Mutating a nanobody against a 2-oxo acid dehydrogenase E2 subunit

The target is 2-oxo acid dehydrogenase subunit E2 from an Anaerolineae bacterium.

Target sequence: MMSNQPDNIEQTAARREPMSKMRKAIARMTTQSVQTAPHFYSQIEIDMQRAQTTIADLRARHPDVKVSLLHLLIKACAATLQQYPRLNATLDDETIVYNNEVNIGVVVALEDGMLIPVVRAADKTSLLELATQSASLIERARRQRPNADDLLYGTFTLSNLGKEGPDSFTSIIRPPQSAILSLGTVAERPFVRSGELVVAPTMIATLGVDHRVVDGAQAAGFLLTFKRILESPELATLCD

Starting nanobody, numbered sequentially along the chain: EVQLVESGGGLVQAGGSLRLSCVASGITVSDGLYAWYRQPPGNERDWVATIFGEKTNYADSVKGRFTVSRDNAKNTLYLQMNSLEPEDTATYYCWDFFRSIWGQGTLVTVSS

A model of the two together, with the target as the first chain:
């Protein structure tokens, strides 16, 4: 047996970095969530061709409003939450509390950490008005200068890591919410459309739920409805 | 029991008009997202028009010729079809989007 221990040599001390206030808040929130809410995940692949076409048409008709795929996804999510109110609820001890508003937190990644600005009344705000309001909301978060109320009253969280993101990912539920939706990058993938194998722009959506509040059937229903909204011709009318 | 029942189909000459009705029971149409679809003989169902609140939208092939509307007092959806063409020949279906409920359909035949 050969020894490779250096004699009489001091080892370099490990680099130490104190956690920032933001990092501490993230650590506490995520730890609390995992320790109290039993997470389970469901996943679905969505054909994004119609969603992309819808955004292109809207941008052509309204060049002064920078409507994006994210805004359309927020609207589709809000419409789906109206059909599945349990995913918009919170758990207070042994009581399920159904929220009257659909307020969608949107994760904004920062160089170190994140902020989750809240798009309020997403179910009742037109797509164009939502795009206008959320642009300033998201920009303030990106600059780390949110208004006091920007981060409050969220009922659901949507996480989108953007164009450079992974195919899919899971997220940790933000207490006291009961669900979180993780949207993977849109990419060209093999897909079956109407019985034919095609190359299509698809997105993988992963829903994380608190199993104390949400069962598998409700989670599946949410994802199937979200997919159906985004793939169906009714999308344009729903988002108007 | 939740049902959608279409009516008003029939044989019509090219250039003519028809109004289709979809009567809902067991649900209220005022709050929902509803659509008309059509299935030409031997083909898949194609989207025609959608109504959701005050908002409407149409397939390019029918825009300007077809109008979807709702009468909440009668719990009824309508599809007004003008300037009919032989390619409009199909079975027309009413669709409750969120409940995933189809009507039984009404046949429209447009002769040349």
């Amino acid at each position: 047996m050969m020894s490779n221990q250096p004699d009489n040599i001091e080892q370099t001390a490990a680099r130490r970095e104190p956690m920032s206030k933001m990092r501490k808040a993230i650590a506490r929130m995520t730890t609390q969530s995992v320790q109290t809410a039993p997470h389970f995940y469901s996943q679905i692949e969505i054909d994004m061709q119609r969603a992309q076409t819808t955004i292109a048409d809207l941008r052509a008709r309204h060049p002064d409003v920078k409507v994006s795929l994210l805004h359309l996804l927020i609207k589709a999510c809000a419409a789906t939450l109206q059909q599945y109110p349990r995913l918009n609820a919170t758990l207070d001890d042994e009581t399920i509390v159904y929220n009257n508003e659909v307020n969608i937190g949107v994760v904004v990644a920062l160089e170190d950490g994140m902020l989750i600005p809240v798009v309020r009344a997403a179910d009742k705000t037109s797509l164009l008005e939502l795009a206008t309001q959320s642009a300033s909301l998201i920009e303030r978060a990106r600059r780390q200068r949110p208004n006091a109320d920007d981060l409050l009253y969220g009922t659901f969280t949507l996480s989108n890591l953007g164009k450079e993101g992974p195919d899919s990912f899971t997220s940790i539920i933000r207490p006291p919410q009961s669900a979180i939706l993780s949207l993977g990058t849109v990419a060209e993938r093999p897909f079956v459309r109407s019985g034919e194998l095609v190359v299509a722009p698809t997105m993988i959506a992963t829903l994380g739920v608190d199993h104390r509040v949400v069962d598998g059937a409700q989670a599946a229903g949410f994802l199937l409805t979200f997919k159906r909204i985004l793939e169906s011709p009714e999308l344009a009318t729903l988002c108007d | 029991e939740v049902q959608l029942v279409e009516s008003g189909g029939g044989l019509v000459q090219a250039g003519g008009s028809l109004r289709l009705s979809c009567v809902a029971s067991g649900i209220t149409v005022s709050d929902g997202l509803y659509a008309w679809y059509r299935q030409p003989p031997g083909n898949e169902r194609d989207w025609v028009a959608t109504i959701f609140g005050e908002k409407t939208n149409y397939a390019d092939s029918v825009k300007g010729r077809f109008t979807v509307s709702r009468d909440n007092a009668k719990n009824t959806l309508y599809l007004q079809m003008n300037s009919l063409e032989p390619e409009d020949t199909a079975t027309y279906y009413c669709w409750d989007f969120f409940r995933s409920i189809w009507g039984q359909g009404t046949l429209v035949t447009v002769s040349s």

All structures and effects on binding described here are computed, not measured.

1. Problem: Binder Phe97, in CDR3, lies against target Arg228, Ile229, Ser232 and Glu234, and its backbone hydrogen-bonds to Arg228. What does p.Phe97Tyr do? Solution: The variant ranks far worse, so the starting design remains the parent, the design to beat. The nanobody adopts a different pose, with Tyr97 touching target Leu115, Leu151 and Arg174 and hydrogen-bonding to the Ile116 backbone. The original site may have no room for the added hydroxyl.

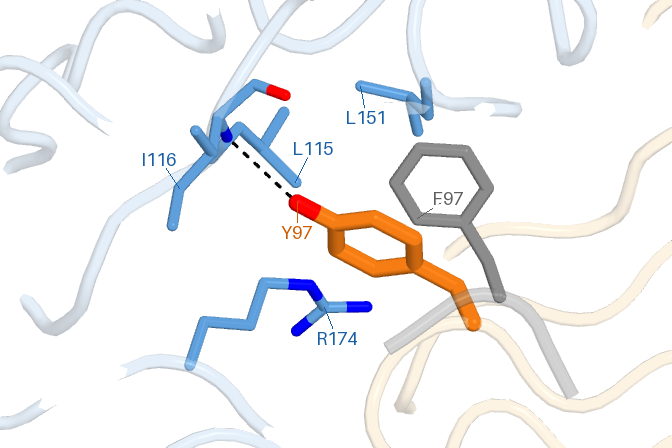
The p.Phe97Tyr site, with the parent laid onto the new pose, shows the old side chain in gray, the new in orange, and target Leu115, Ile116, Leu151 and Arg174 in blue. These views use one predicted model apiece and draw its polar contacts as dashes; only those that persist from model to model count as bonds in the text.

2. Problem: Binder Leu33, in CDR1, touches target Glu234 and Leu238. How does p.Leu33Ile fare? Solution: It comes out far behind in the prediction and is dropped. Ile33 reaches only Glu234, and among other shifts, binder Tyr37 loses its packing against that glutamate. Branching next to the backbone probably disturbs the fit of neighbouring side chains.

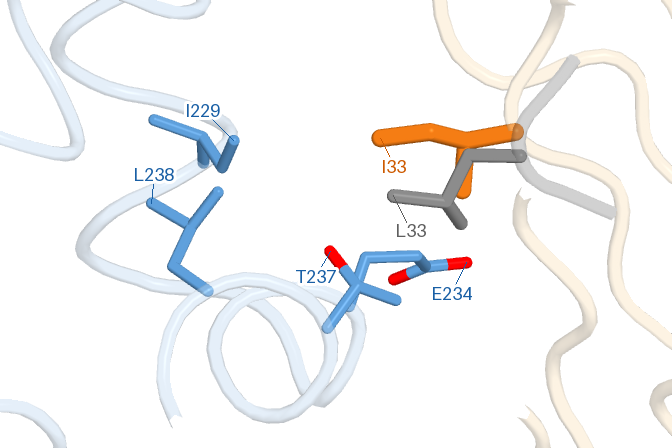
Mutation p.Leu33Ile is shown with target Ile229, Glu234, Thr237 and Leu238.

3. Problem: Binder Ala35, in CDR1, sits against target Glu234. What follows from p.Ala35Leu? Solution: The modelled interaction gets much weaker, and alanine stays. The variant cannot be placed reliably on the target, plausibly because leucine overfills a space suited to a methyl group.

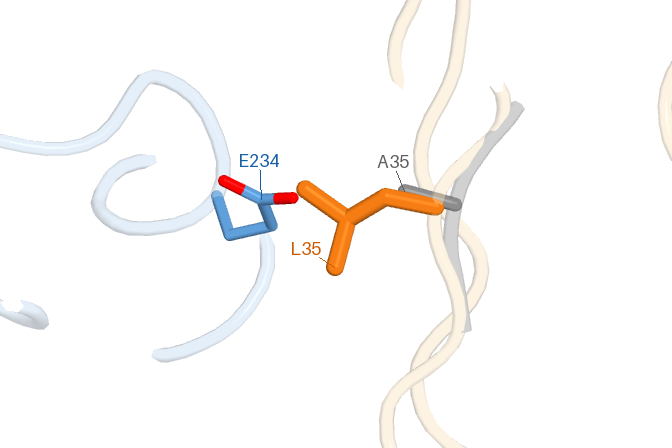
Mutation p.Ala35Leu is laid onto the parent's pose beside target Glu234.

4. Problem: Binder Phe98, in CDR3, contacts target Gln83, Thr225, Ile229 and Leu238. What is the effect of p.Phe98Arg? Solution: The variant ranks far worse and is set aside. No dependable arrangement of the complex emerges. A flexible, charged side chain is probably a poor substitute for a ring on this partly hydrophobic helical surface.

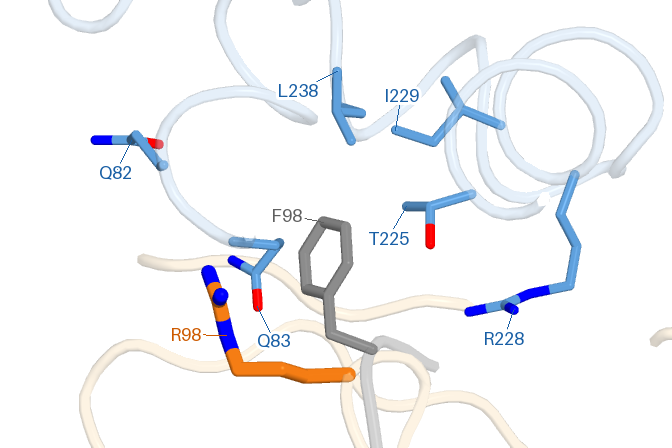
Mutation p.Phe98Arg is laid onto the parent's pose among target Gln83, Thr225, Ile229 and Leu238.

5. Problem: Binder Thr50, in CDR2, rests against target Glu234 and Thr237. What happens when p.Thr50Ser removes its methyl group? Solution: The modelled interaction gets stronger, and this variant becomes the parent. Ser50 touches only Thr237, but binder Leu33 now reaches that threonine too, while binder Asn57 gains a hydrogen bond to it and a contact with target Ala236. The smaller side chain may let its neighbours settle against the target helix.

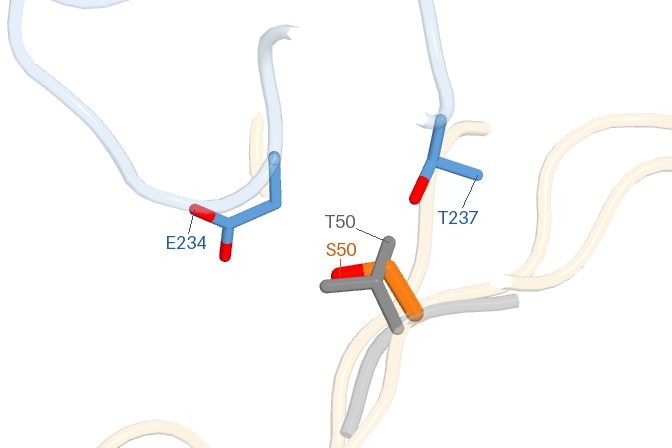
Mutation p.Thr50Ser is shown with target Glu234 and Thr237.

6. Problem: Binder Ser50 now meets target Thr237. How does p.Ser50Phe compare? Solution: It falls far behind in the prediction, so serine is kept. The nanobody's placement becomes uncertain, which suggests that a ring cannot fit this close to the helix.

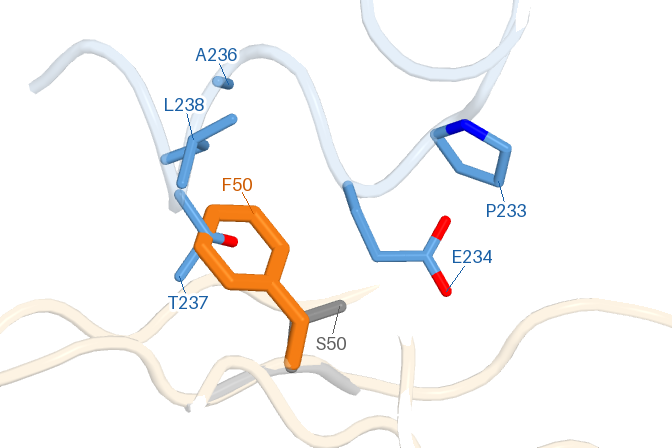
Mutation p.Ser50Phe is laid onto the parent's pose near target Pro233, Glu234, Ala236, Thr237 and Leu238.

7. Problem: Binder Phe97 still lies against target Arg228, Ile229, Ser232 and Glu234. What does p.Phe97Trp bring? Solution: The modelled interaction gets much weaker, leaving the parent unchanged. There is no trustworthy pose to inspect. Tryptophan is also aromatic, but its double ring is probably too large for the site.

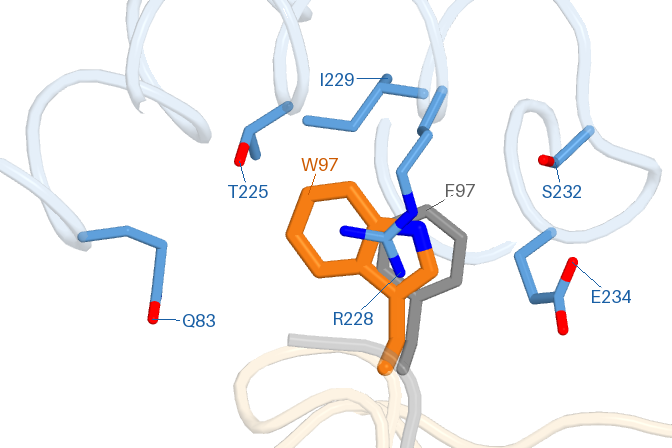
Mutation p.Phe97Trp is laid onto the parent's pose among target Arg228, Ile229, Ser232 and Glu234.

8. Problem: Binder Ser50 offers a small polar side chain to target Thr237. What about p.Ser50Asn? Solution: This variant ranks far worse and is discarded. Its position on the target is unresolved. Since serine outranks threonine, and both asparagine and phenylalanine fare badly, polarity alone seems insufficient and space appears to be tight.

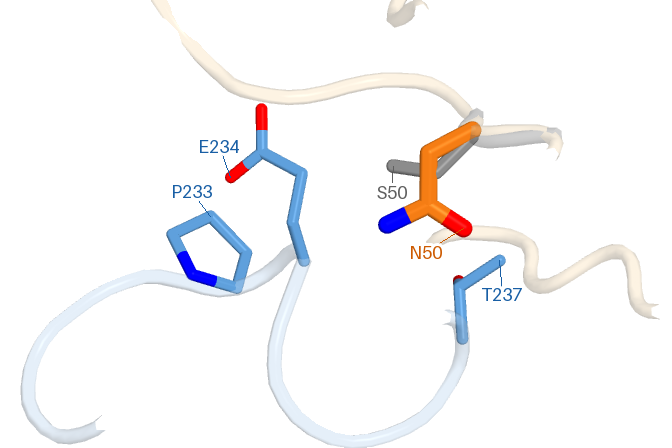
Mutation p.Ser50Asn is laid onto the parent's pose near target Pro233, Glu234 and Thr237.

9. Problem: Binder Asn57, in CDR2, touches target Ala236 and Thr237 and hydrogen-bonds to the latter's backbone and side chain. What does p.Asn57Ser change? Solution: It comes out ahead in the prediction and joins p.Thr50Ser in the parent. Ser57 preserves those contacts. Binder Trp95 gains a hydrogen bond to target Glu234, and binder Phe52 reaches target Ala79. In exchange, binder Leu33 leaves target Leu238, and binder Lys55 loses its hydrogen bond to the backbone of target Asp240 while nearing the like-charged target Lys75. Making the same bonds with a shorter side chain may seat the nanobody better overall.

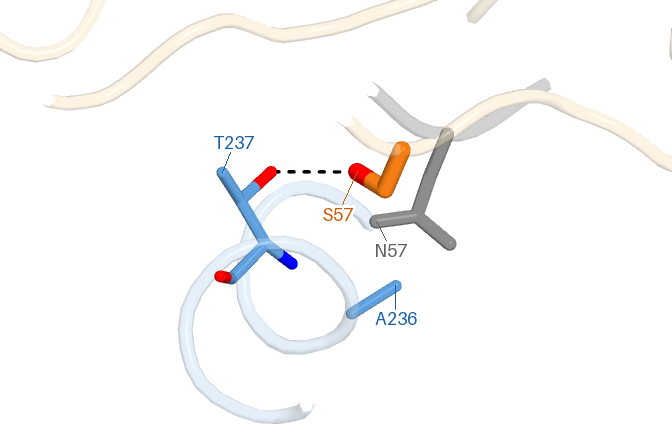
Mutation p.Asn57Ser is shown with target Ala236 and Thr237.

10. Problem: In this parent, binder Phe97 retains its contacts with target Arg228, Ile229, Ser232 and Glu234. How does p.Phe97Arg rank? Solution: It ranks far worse, and phenylalanine stays. No binding mode is predicted with confidence. Arginine could in principle pair with Glu234, but losing the ring and placing a positive charge beside Arg228 probably cost more.

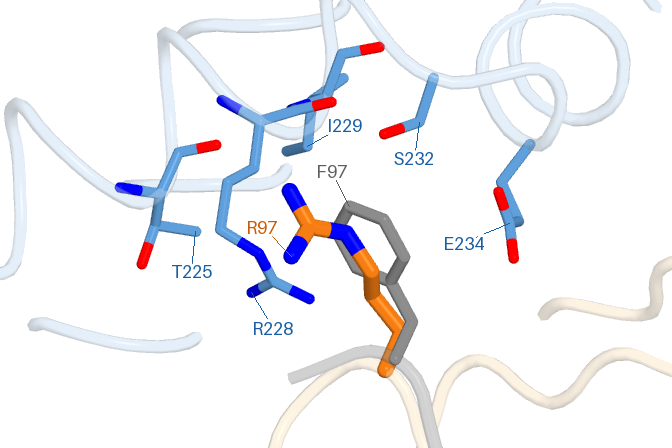
Mutation p.Phe97Arg is laid onto the parent's pose among target Arg228, Ile229, Ser232 and Glu234.

11. Problem: Binder Phe97 touches the same target residues as at the start. What does p.Phe97Tyr do alongside binder Ser50 and Ser57? Solution: Again the modelled interaction gets much weaker, and the parent stands. This time no reliable pose appears. The hydroxyl seems unwelcome in either background, perhaps because it is crowded or buried without a partner.

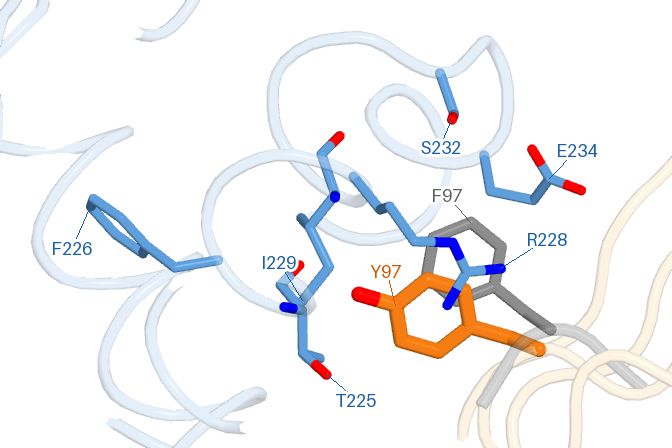
Mutation p.Phe97Tyr is laid onto the parent's pose among target Thr225, Phe226, Arg228, Ile229, Ser232 and Glu234.

12. Problem: Binder Glu54, in CDR2, has no consistent contact with the target. What comes of p.Glu54Asp? Solution: The prediction is about level, and the mutation is not adopted. Asp54 also lacks a stable partner, although binder Lys55 is no longer close to target Lys75. Shortening a side chain that contributes no steady contact, while keeping its charge, probably matters little.

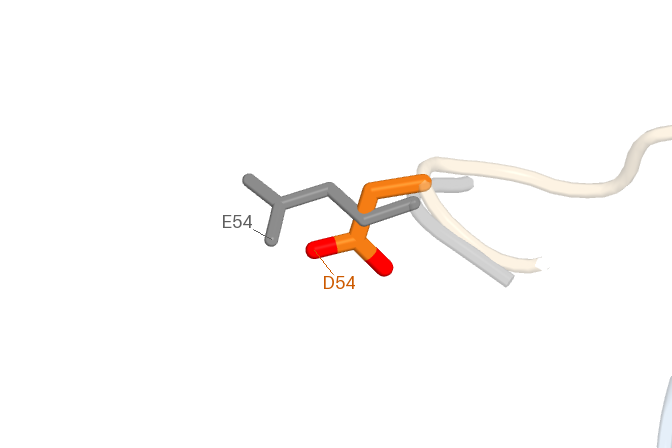
Mutation p.Glu54Asp is shown with no target residue near enough to draw.

13. Problem: Binder Leu33 now touches only target Glu234. Where does p.Leu33Val land? Solution: It lands far behind in the prediction, so leucine remains. Val33 contacts both Glu234 and target Leu238, while binder Phe52 loses target Ala79 and binder Lys55 moves from target Lys75. These mixed changes do not readily explain so large a drop. Valine shares isoleucine's branching near the backbone, which may suit this position poorly.

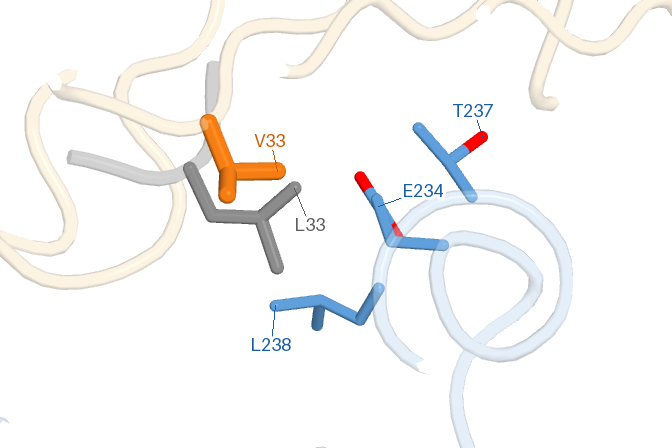
Mutation p.Leu33Val is shown with target Glu234, Thr237 and Leu238.

14. Problem: Binder Phe98 covers target Gln83, Thr225 and Ile229. What results from p.Phe98Ile? Solution: The variant ranks far worse and is not kept. Its docking is too uncertain to interpret. Together with the arginine result, this suggests that the site favors a broad, flat ring and that hydrophobicity alone is not enough.

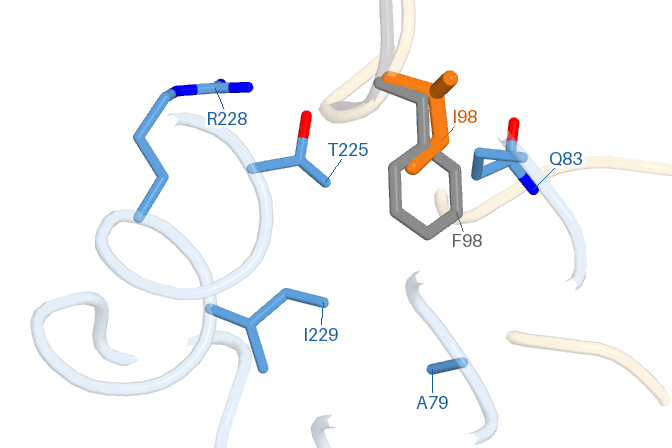
Mutation p.Phe98Ile is laid onto the parent's pose among target Ala79, Gln83, Thr225, Arg228 and Ile229.

15. Problem: Binder Ser57 touches target Ala236 and hydrogen-bonds to target Thr237. How does p.Ser57Tyr perform? Solution: The modelled interaction gets much weaker, and serine is retained. Tyr57 still touches both residues but trades the Thr237 hydrogen bonds for one to target Asp240, which also forms a salt bridge with binder Lys55. Binder Ala35 loses target Glu234, and binder Phe52 loses target Ala79 and Leu238. The bulky ring probably pries apart packing that the new polar contacts cannot replace.

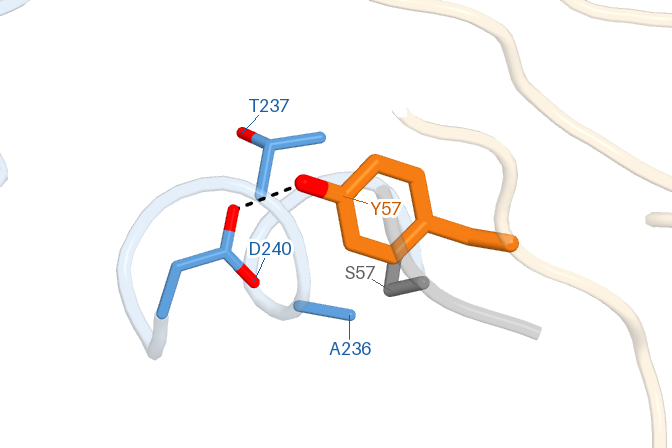
Mutation p.Ser57Tyr is shown with target Ala236, Thr237 and Asp240.

16. Problem: The ring of binder Phe97 sits among target Arg228, Ile229, Ser232 and Glu234. What happens with p.Phe97Val? Solution: The variant comes out far behind in the prediction and is dropped. Val97 keeps the backbone hydrogen bond to Arg228 and touches Arg228 and Glu234, but misses Ile229 and Ser232. Binder Trp95 now leans on Arg228 and Glu234, losing its hydrogen bond to the latter. Valine seems too small to fill the site.

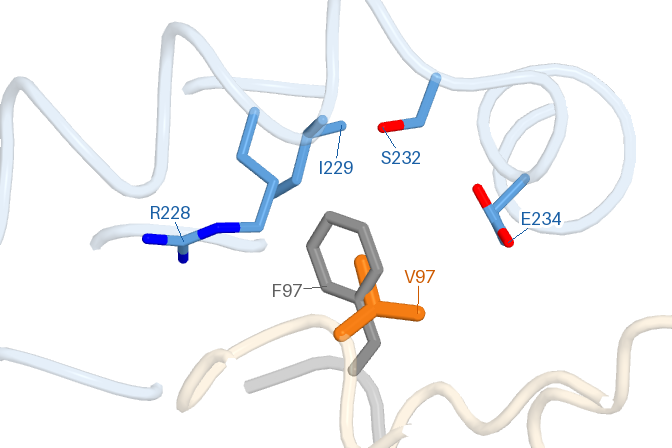
Mutation p.Phe97Val is shown with target Arg228, Ile229, Ser232 and Glu234.

17. Problem: Binder Ile51, in CDR2, only grazes target Thr237. What does p.Ile51Gln do? Solution: The ranking is about unchanged, and the parent keeps isoleucine. Gln51 brushes Thr237 just as lightly, so this side chain probably contributes little to the interface.

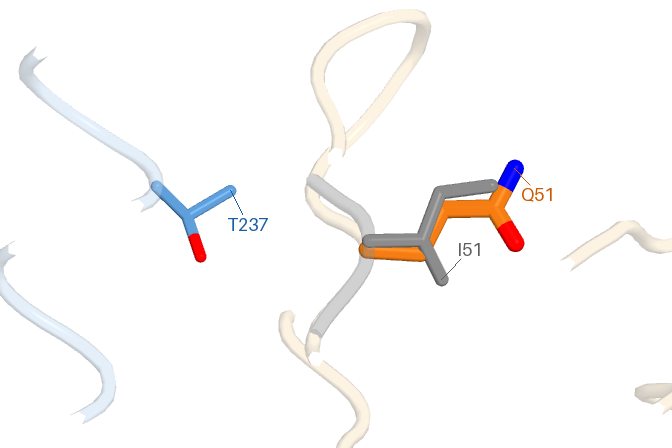
Mutation p.Ile51Gln is shown with target Thr237.

The best design carries p.Thr50Ser and p.Asn57Ser. It ranks far better than the starting nanobody, and its interface is predicted with confidence.

Final sequence: EVQLVESGGGLVQAGGSLRLSCVASGITVSDGLYAWYRQPPGNERDWVASIFGEKTSYADSVKGRFTVSRDNAKNTLYLQMNSLEPEDTATYYCWDFFRSIWGQGTLVTVSS

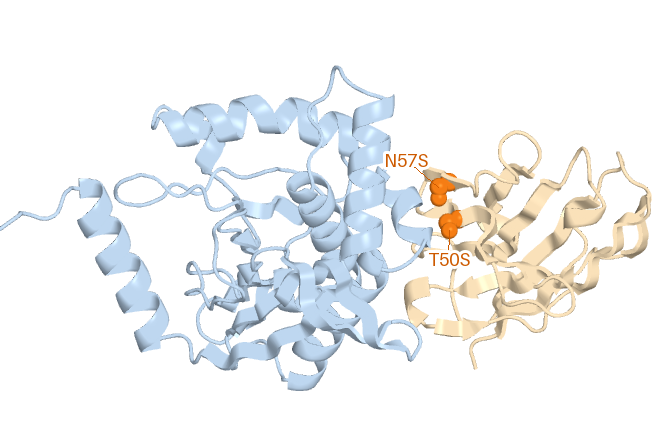
The whole final complex shows the target in pale blue and the binder in pale orange, with the side chains changed by p.Thr50Ser and p.Asn57Ser as orange spheres.

What does this target want from a binder? The predictions favor phenylalanines at binder positions 97 and 98, set against a mostly helical surface. Phe97 fits among target Arg228, Ile229, Ser232 and Glu234, while Phe98 covers target Gln83, Thr225 and Ile229. Target Glu234 takes hydrogen bonds from binder Tyr37 and Trp95 and is flanked by binder Leu33 and the small Ala35. Binder Trp47 meets target Pro233, binder Phe52 meets target Ala79 and Leu238, and binder Ser100 hydrogen-bonds to target Arg228, although no variant tests these positions, Tyr37 or Trp95.

Facing target Thr237, the predictions favor small side chains: serine at binder position 50 and a hydrogen-bonding serine at 57. They disfavor added bulk at binder positions 35, 50 and 57, isoleucine or valine at 33, and every replacement tried at 97 and 98, even other aromatics at 97. The mutations tried at binder positions 51 and 54 make little predicted difference.